Mutating a nanobody against an anti-sigma factor antagonist

The target is an anti-sigma factor antagonist from Negativicutes, possibly a single domain of it.

Target sequence: MHYGDKKEKNGSALTLTLIGKLSVLEAKELSKVVDEELSDVNDLTLDLKELTYVSSAGLRVLLTAQNIMDDAGGTMKLLNVSPFIMDVLKLTGFNKFMNIEN

Starting nanobody, numbered sequentially along the chain: EVQLVESGGGLVQPGGSLRLSCAASGFNAVLLIMYWVRQAPGKGLEWVSEINMRSGSTKYADSVEGRFTISRDNAKNTLYLQMNSLRPEDTAVYYCAKIQRIPKLGIYFIDSRGQGTLVTVSS

Computed backbone of the complex, before any changes:
Amino acid sequence: MHYGDKKEKNGSALTLTLIGKLSVLEAKELSKVVDEELSDVNDLTLDLKELTYVSSAGLRVLLTAQNIMDDAGGTMKLLNVSPFIMDVLKLTGFNKFMNIEN
Amino acid sequence: EVQLVESGGGLVQPGGSLRLSCAASGFNAVLLIMYWVRQAPGKGLEWVSEINMRSGSTKYADSVEGRFTISRDNAKNTLYLQMNSLRPEDTAVYYCAKIQRIPKLGIYFIDSRGQGTLVTVSS
Repeated sequence: MHYGDKKEKNGSALTLTLIGKLSVLEAKELSKVVDEELSDVNDLTLDLKELTYVSSAGLRVLLTAQNIMDDAGGTMKLLNVSPFIMDVLKLTGFNKFMNIEN
Repeated sequence: EVQLVESGGGLVQPGGSLRLSCAASGFNAVLLIMYWVRQAPGKGLEWVSEINMRSGSTKYADSVEGRFTISRDNAKNTLYLQMNSLRPEDTAVYYCAKIQRIPKLGIYFIDSRGQGTLVTVSS
């Protein structure tokens, strides 16, 4: 599994740890998790401590996840965003609407 | 592979009714707000209706409210548009759509839609 070896679910809280690169293939795998595992989630956390790269395909999956959580009346947050990934989020404007906690 | 397939269009007289279907596959529509949009000949896309597939909450464009009803069947990953009291100005290709949104920035774009189904309302 490329997007993260770890899923932690506690009631309606889900944490996904993303490791390495979120490129086209990894984005497809994350998309399956987003499609299949958010139905009973109110609080989604993406731990990006070990994330080193995110593609446009990866950003689209993050946006889909954000839209799902918004539609559910829940929340989504990004943890431990590296300076490099933060620069990507700022360049694309994602930092303006996503909840980022470092 | 994400796929949306619209069906149920046809030729109908003014005042008539049609029911459109949209079968979704390759993604779980039940977590999303899903949309019907339409495109009249020579015009741009117009938002028609939306349904929160999870909650069942609905919204309609002023031009169709009271005449159109959006619904869903989550067991089938499918949404519907019941169109009553049809008028010639309802003539369009109708699409169901997955739309990505950044409301704080006023950005909305179609992530996926089908090939559409033609509705013609004419005497």

All structures and effects on binding described here are computed predictions, untested by experiment.

The first design, D111Q in the nanobody's CDR3 loop, ranks worse than the starting sequence. The aspartate forms a salt bridge with target R60, whereas the neutral glutamine only grazes target T64. A new salt bridge between nanobody K98 and target D35 apparently does not make up for the loss. The start remains the parent sequence, the best so far and the base for further mutations.

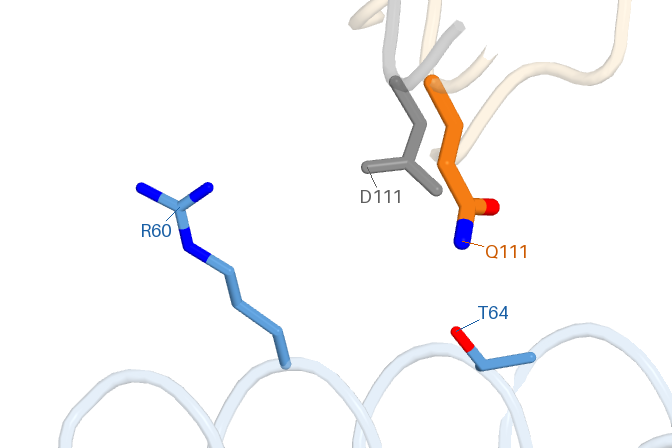
D111Q beside target R60 and T64, with the old side chain in gray, the new one in orange and target residues in blue. In every panel, a dashed line is a polar contact in that particular model; the text counts only contacts that most of the models share.

With I33R/Y108R, the ranking is essentially unchanged. In CDR1, I33 rests against target D71, and arginine replaces that packing with a salt bridge to the same residue. Position 108 in CDR3 makes no lasting contact before or after. The added charge pair brings no net benefit in this combination, and neither mutation is kept.

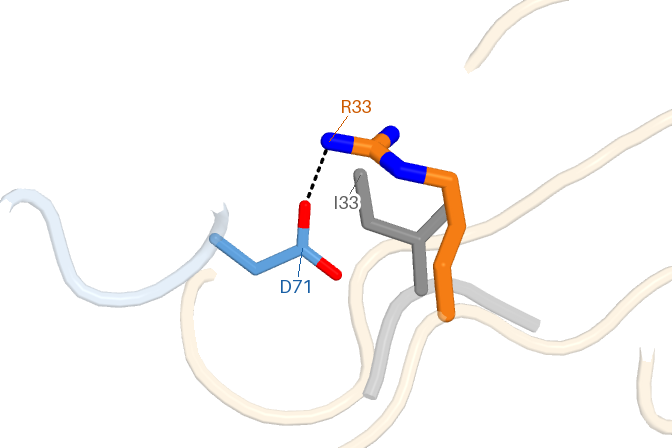
I33R next to target D71.

L31I/L105E is far inferior by the score. In the parent sequence, L31 of CDR1 nestles against target L38, S39 and I68, while L105 of CDR3 only brushes target G93 and K96. The mutant cannot be placed reliably on the target and is dropped. The closer packing of L31 makes its replacement the likelier cause, but the two effects cannot be separated.

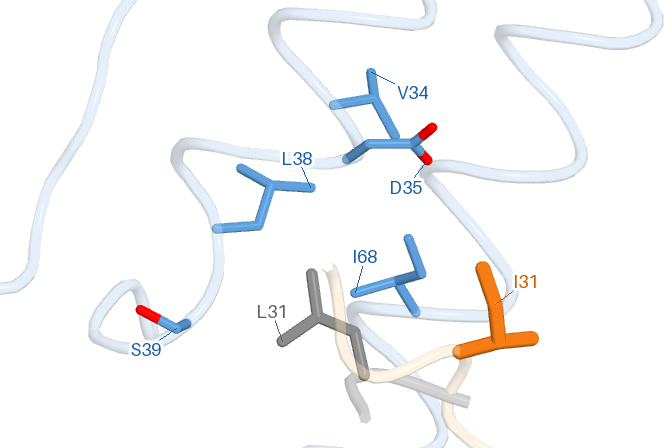
L31I overlaid on the parent sequence's pose, with target V34, D35, L38, S39 and I68.

One position along in CDR1, L32I ranks about level with the parent sequence. Leucine lies against target I68, and isoleucine, which branches closer to the backbone, makes only glancing contact with target I68 and D71. The looser fit seems to cost little, but leucine stays.

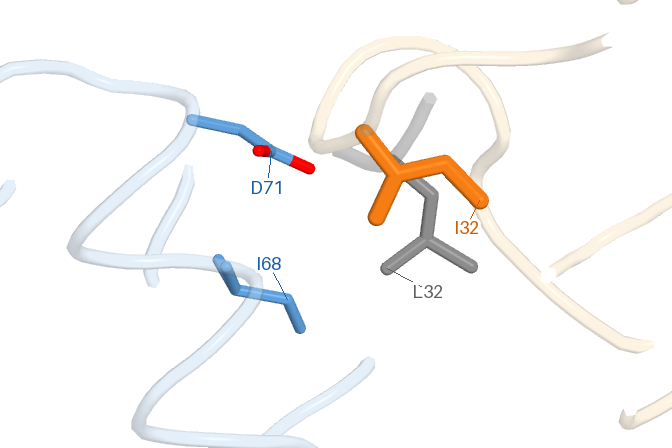
L32I beside target I68 and D71.

N28Y, also in CDR1, ranks worse. The asparagine sits against target D35, and with tyrosine the predicted binding arrangement becomes uncertain. A bulky ring may suit this acidic spot less well than a small polar amide, so N28 is retained.

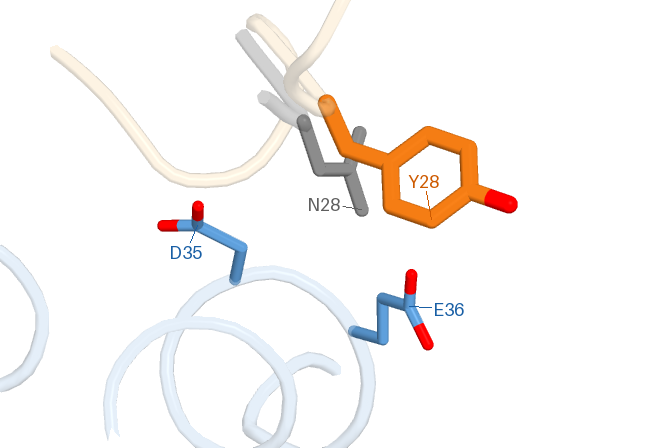
N28Y near target D35 and E36.

The L32F design is superior by the score and becomes the parent sequence. Phenylalanine keeps the contact with target I68 and also reaches T64, a turn away on the same helix, suggesting that a flat ring covers this surface better. Elsewhere, the backbone of nanobody N28 gains a hydrogen bond to target D35. The gain comes despite nanobody Q100 losing its hydrogen bond to the target R60 backbone and nanobody F109 leaving target L63.

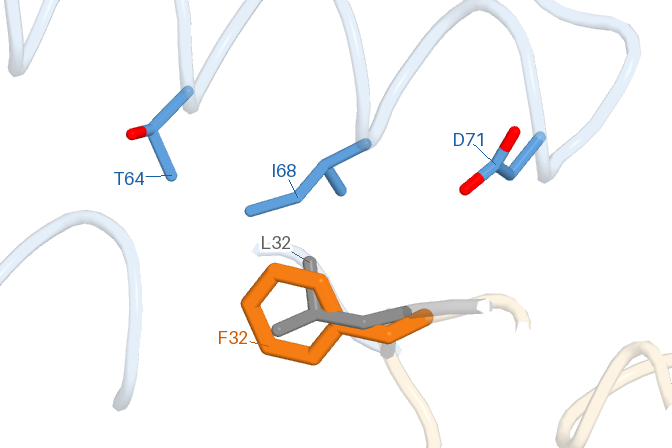
L32F with target T64, I68 and D71.

F27H in CDR1 is inferior by the score to this new parent sequence and is set aside. Phenylalanine and histidine both just skim target D35, so the contacts do not explain the drop.

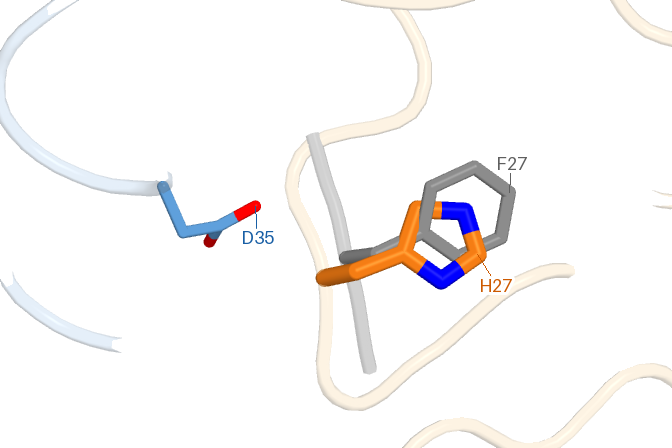
F27H beside target D35.

L31G ranks far worse. In the parent sequence, this leucine fits among target D35, L38, S39 and I68, where a loop meets helical surface. Glycine removes the side chain, and no dependable model of the complex emerges. The likely cost is an unfilled space, perhaps compounded by a more flexible CDR1. L31 stays.

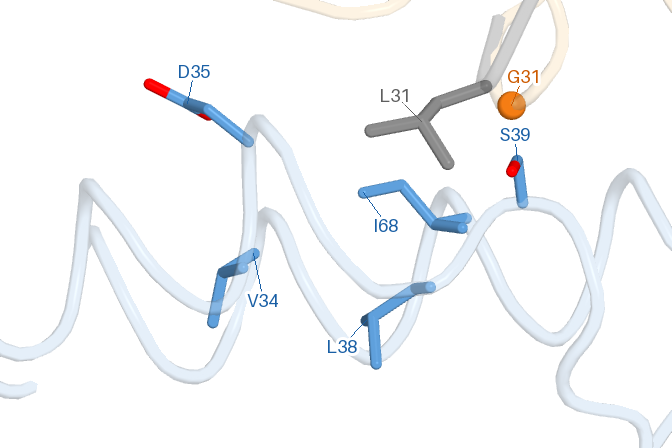
L31G among target V34, D35, L38, S39 and I68.

The double mutation F27R/R101Y is much inferior by the score and is discarded. Nanobody F27 has only a faint contact with target D35, but R101 in CDR3 is closely engaged. It lies along target N67, hydrogen-bonds with it and forms a salt bridge with target D71. Tyrosine cannot supply that positive charge, which may be why the mutant has no well-defined placement, although F27R could also contribute.

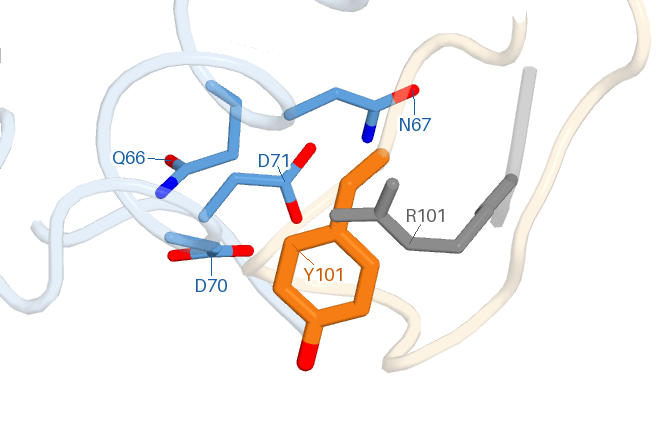
R101Y superimposed on the parent sequence's pose, with target Q66, N67, D70 and D71.

In CDR2, R54Y ranks far worse. The arginine hydrogen-bonds to the backbone of target L38, S39 and V41 and leans on target S39 and A72. With tyrosine, the nanobody's position on the target is uncertain. Arginine is long, flexible and rich in hydrogen-bond donors, so it probably reaches this loop's carbonyls in a way that a stiff ring cannot. R54 is kept.

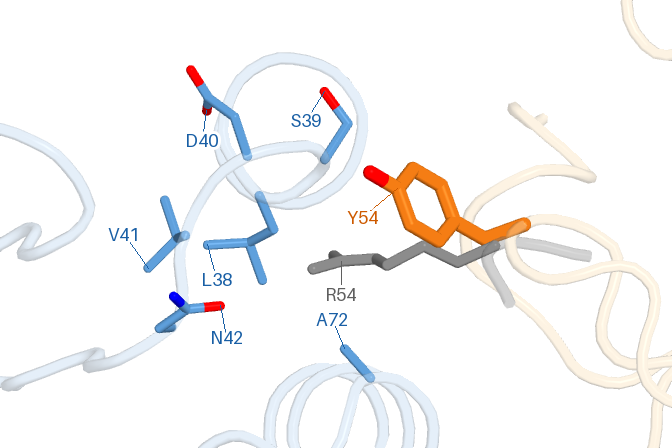
R54Y with target L38, S39, D40, V41, N42 and A72.

N52D/R54L, both in CDR2, also ranks far below the parent sequence and is not kept. Nanobody N52 hydrogen-bonds to the backbone of target D71, and aspartate would put a negative charge near that acidic residue. Leucine's side chain cannot make the hydrogen bonds that R54 offers the target loop. Either change could explain why the complex can no longer be modeled with confidence.

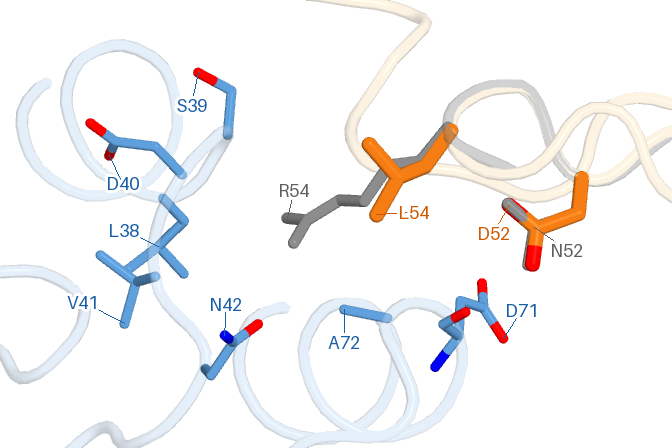
N52D/R54L overlaid on the parent sequence's pose, with target L38 through N42, D71 and A72.

Shortening a CDR3 side chain with Q100N leaves the ranking about where it was. Glutamine touches target L63 and hydrogen-bonds to target T64. Asparagine keeps only the packing, while nanobody F109 settles back against target L63. The hydrogen bond therefore looks dispensable, though the parent sequence does not change.

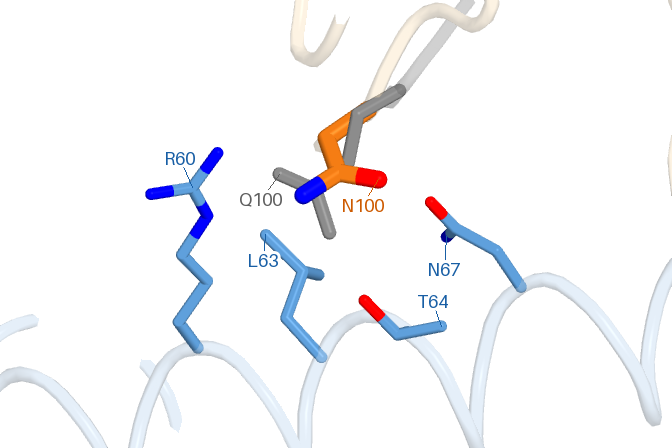
Q100N near target R60, L63, T64 and N67.

L31Q is comparable to the parent sequence by the score. Like leucine, glutamine packs against target L38, S39 and I68. It also touches target E36 and hydrogen-bonds to the target backbone at V34, D35, E37, L38 and S39. Nearby, nanobody F27 and N28 gain packing against target D35 and E36, respectively, while nanobody P103 loses contact with target F97. The site seems to accept a polar side chain that still fills the space, but the mutation is not carried forward.

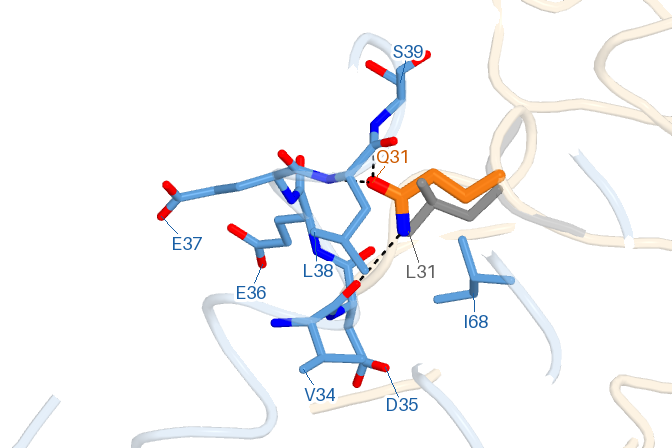
L31Q with target V34 through S39 and I68.

F32H ranks better and joins the parent sequence. Histidine stays against target I68 but gives up phenylalanine's contact with target T64. Meanwhile, nanobody N28 now packs against target D35 and gains hydrogen bonds to its side chain and backbone. Reaching T64 from position 32 is evidently unnecessary, and the smaller, more polar ring may let CDR1 sit more favorably.

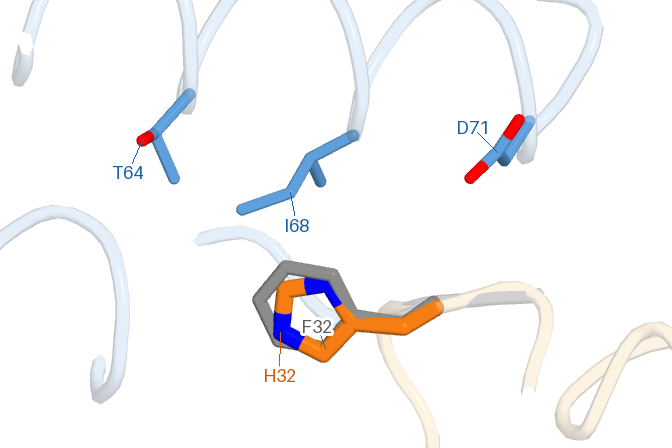
F32H beside target T64, I68 and D71.

I110F in CDR3 makes no appreciable difference to the ranking. Neither side chain holds a persistent contact with the target, which fits the neutral result, and isoleucine remains.

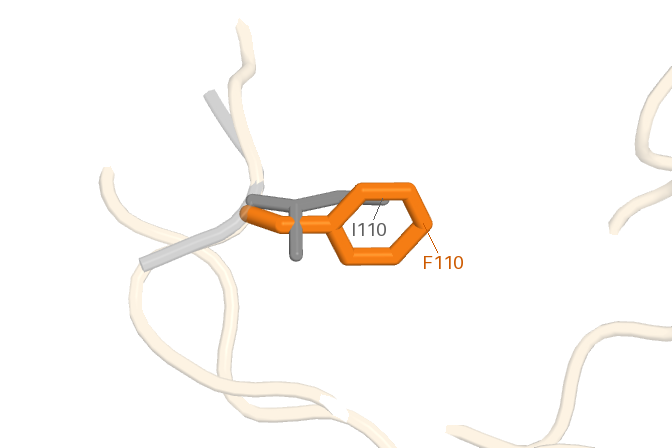
I110F, with no target residue close enough to be drawn.

By the score, R54Y/I102L is far inferior. In CDR3, leucine at 102 preserves isoleucine's hydrophobic contacts with target L63 and F97. Tyrosine at 54, however, loses the hydrogen bond to the target S39 backbone and the packing against target S39 and A72. Nanobody L31 also parts from target L38, and nanobody I33 loses a backbone hydrogen bond to target D71. Since R54Y was very damaging alone, it is the likely cause here. Neither mutation is kept.

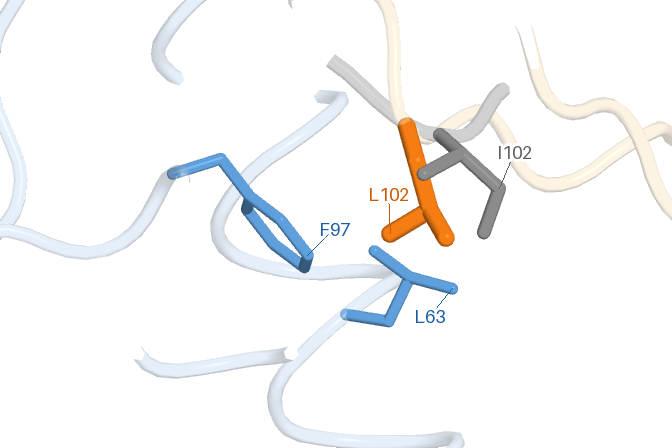
I102L next to target L63 and F97.

The CDR3 pair P103M/D111Y ranks much worse and is dropped. Proline rests on the ring of target F97, whereas methionine merely brushes target D70. Tyrosine at 111 gives up the salt bridge to target R60 and finds no stable replacement. In CDR1, N28 loses a hydrogen bond to target D35, and L31 loses contact with target L38. The result echoes D111Q, though removing proline's packing and rigidity may add to the damage.

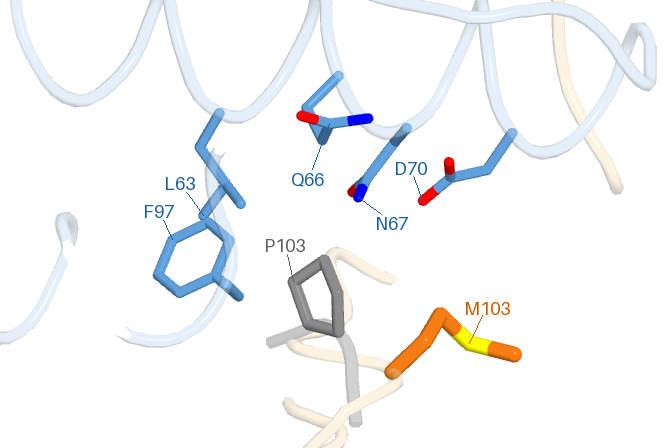
P103M with target L63, Q66, N67, D70 and F97.

I99F/Q100L, also in CDR3, is superior by the score, and both mutations enter the parent sequence. Position 99 only grazes target N67 with either side chain. At 100, leucine gives up the hydrogen bond to target T64 and extends its packing from target L63 to R60 and T64. A nonpolar side chain plausibly suits the carbon-rich parts of this helix face, but neither mutation is tested alone, so the gain belongs to the pair.

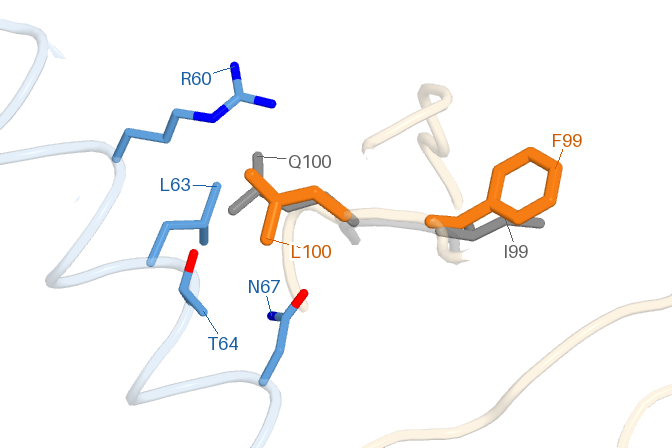
I99F/Q100L near target R60, L63, T64 and N67.

F27D/R101Y ranks far worse than the updated parent sequence and is rejected. It again removes the arginine that holds target N67 and D71, and it puts a negative charge where F27 lightly touches the acidic target D35. No reliable placement is found. R101Y is common to both designs of this kind, but F27H shows that changing position 27 can hurt by itself, so the cause remains unresolved.

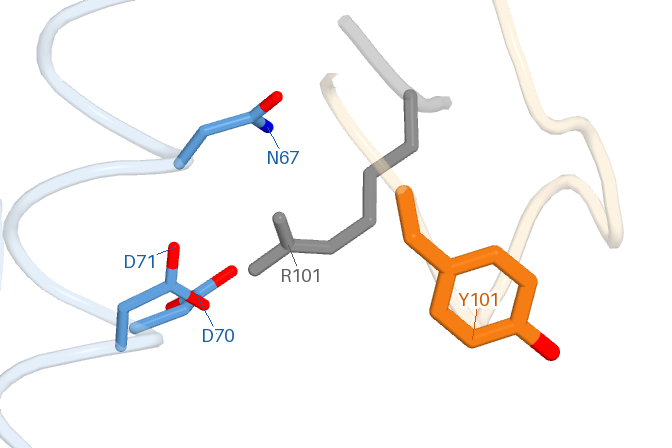
R101Y laid over the parent sequence's pose, with target N67, D70 and D71.

The best design overall is L32H/I99F/Q100L. It ranks far better than the starting nanobody, and its interface is predicted with confidence.

Final sequence: EVQLVESGGGLVQPGGSLRLSCAASGFNAVLHIMYWVRQAPGKGLEWVSEINMRSGSTKYADSVEGRFTISRDNAKNTLYLQMNSLRPEDTAVYYCAKFLRIPKLGIYFIDSRGQGTLVTVSS

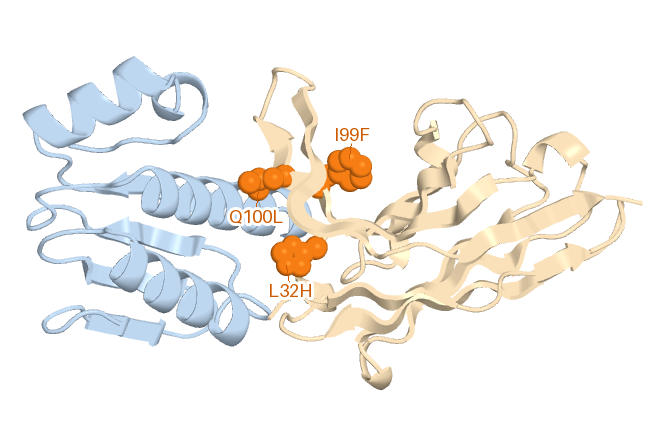
The whole final complex, with the target in pale blue, the nanobody in pale orange and the side chains that differ from the start as orange spheres.

The predictions favor a binder that covers the target's helical stretch from R60 to A72 while also holding the region from D35 to S39. In CDR1, that means a small polar asparagine at 28 facing target D35, and a side chain at 31 that fills the space by target L38, S39 and I68, with leucine and glutamine doing about equally well. At 32, a ring against target I68 is preferred, histidine above phenylalanine. In CDR2, arginine at 54 is favored beside target S39 and A72, although its hydrogen bonds to the loop are absent from the final model. Nanobody I33 and N52 both contact target D71.

In CDR3, the predictions favor hydrophobic packing accompanied by matched charges. L100, introduced together with F99, lies against target R60, L63 and T64, while I102 and P103 cover the patch around target F97. Nanobody R101 engages target N67 and D71, and nanobody D111 pairs with target R60. Support for R101 and P103 comes only from their contacts and from double mutations.

The changes to avoid, by these predictions, are stripping the side chain from nanobody position 31, neutralizing D111, and putting tyrosine in place of N28, R54 or probably R101. F27 is also best left alone despite its slight contact. Extra hydrogen bonds or salt bridges do not necessarily improve predicted binding, and the best design gives up a hydrogen bond at position 100 while packing more broadly.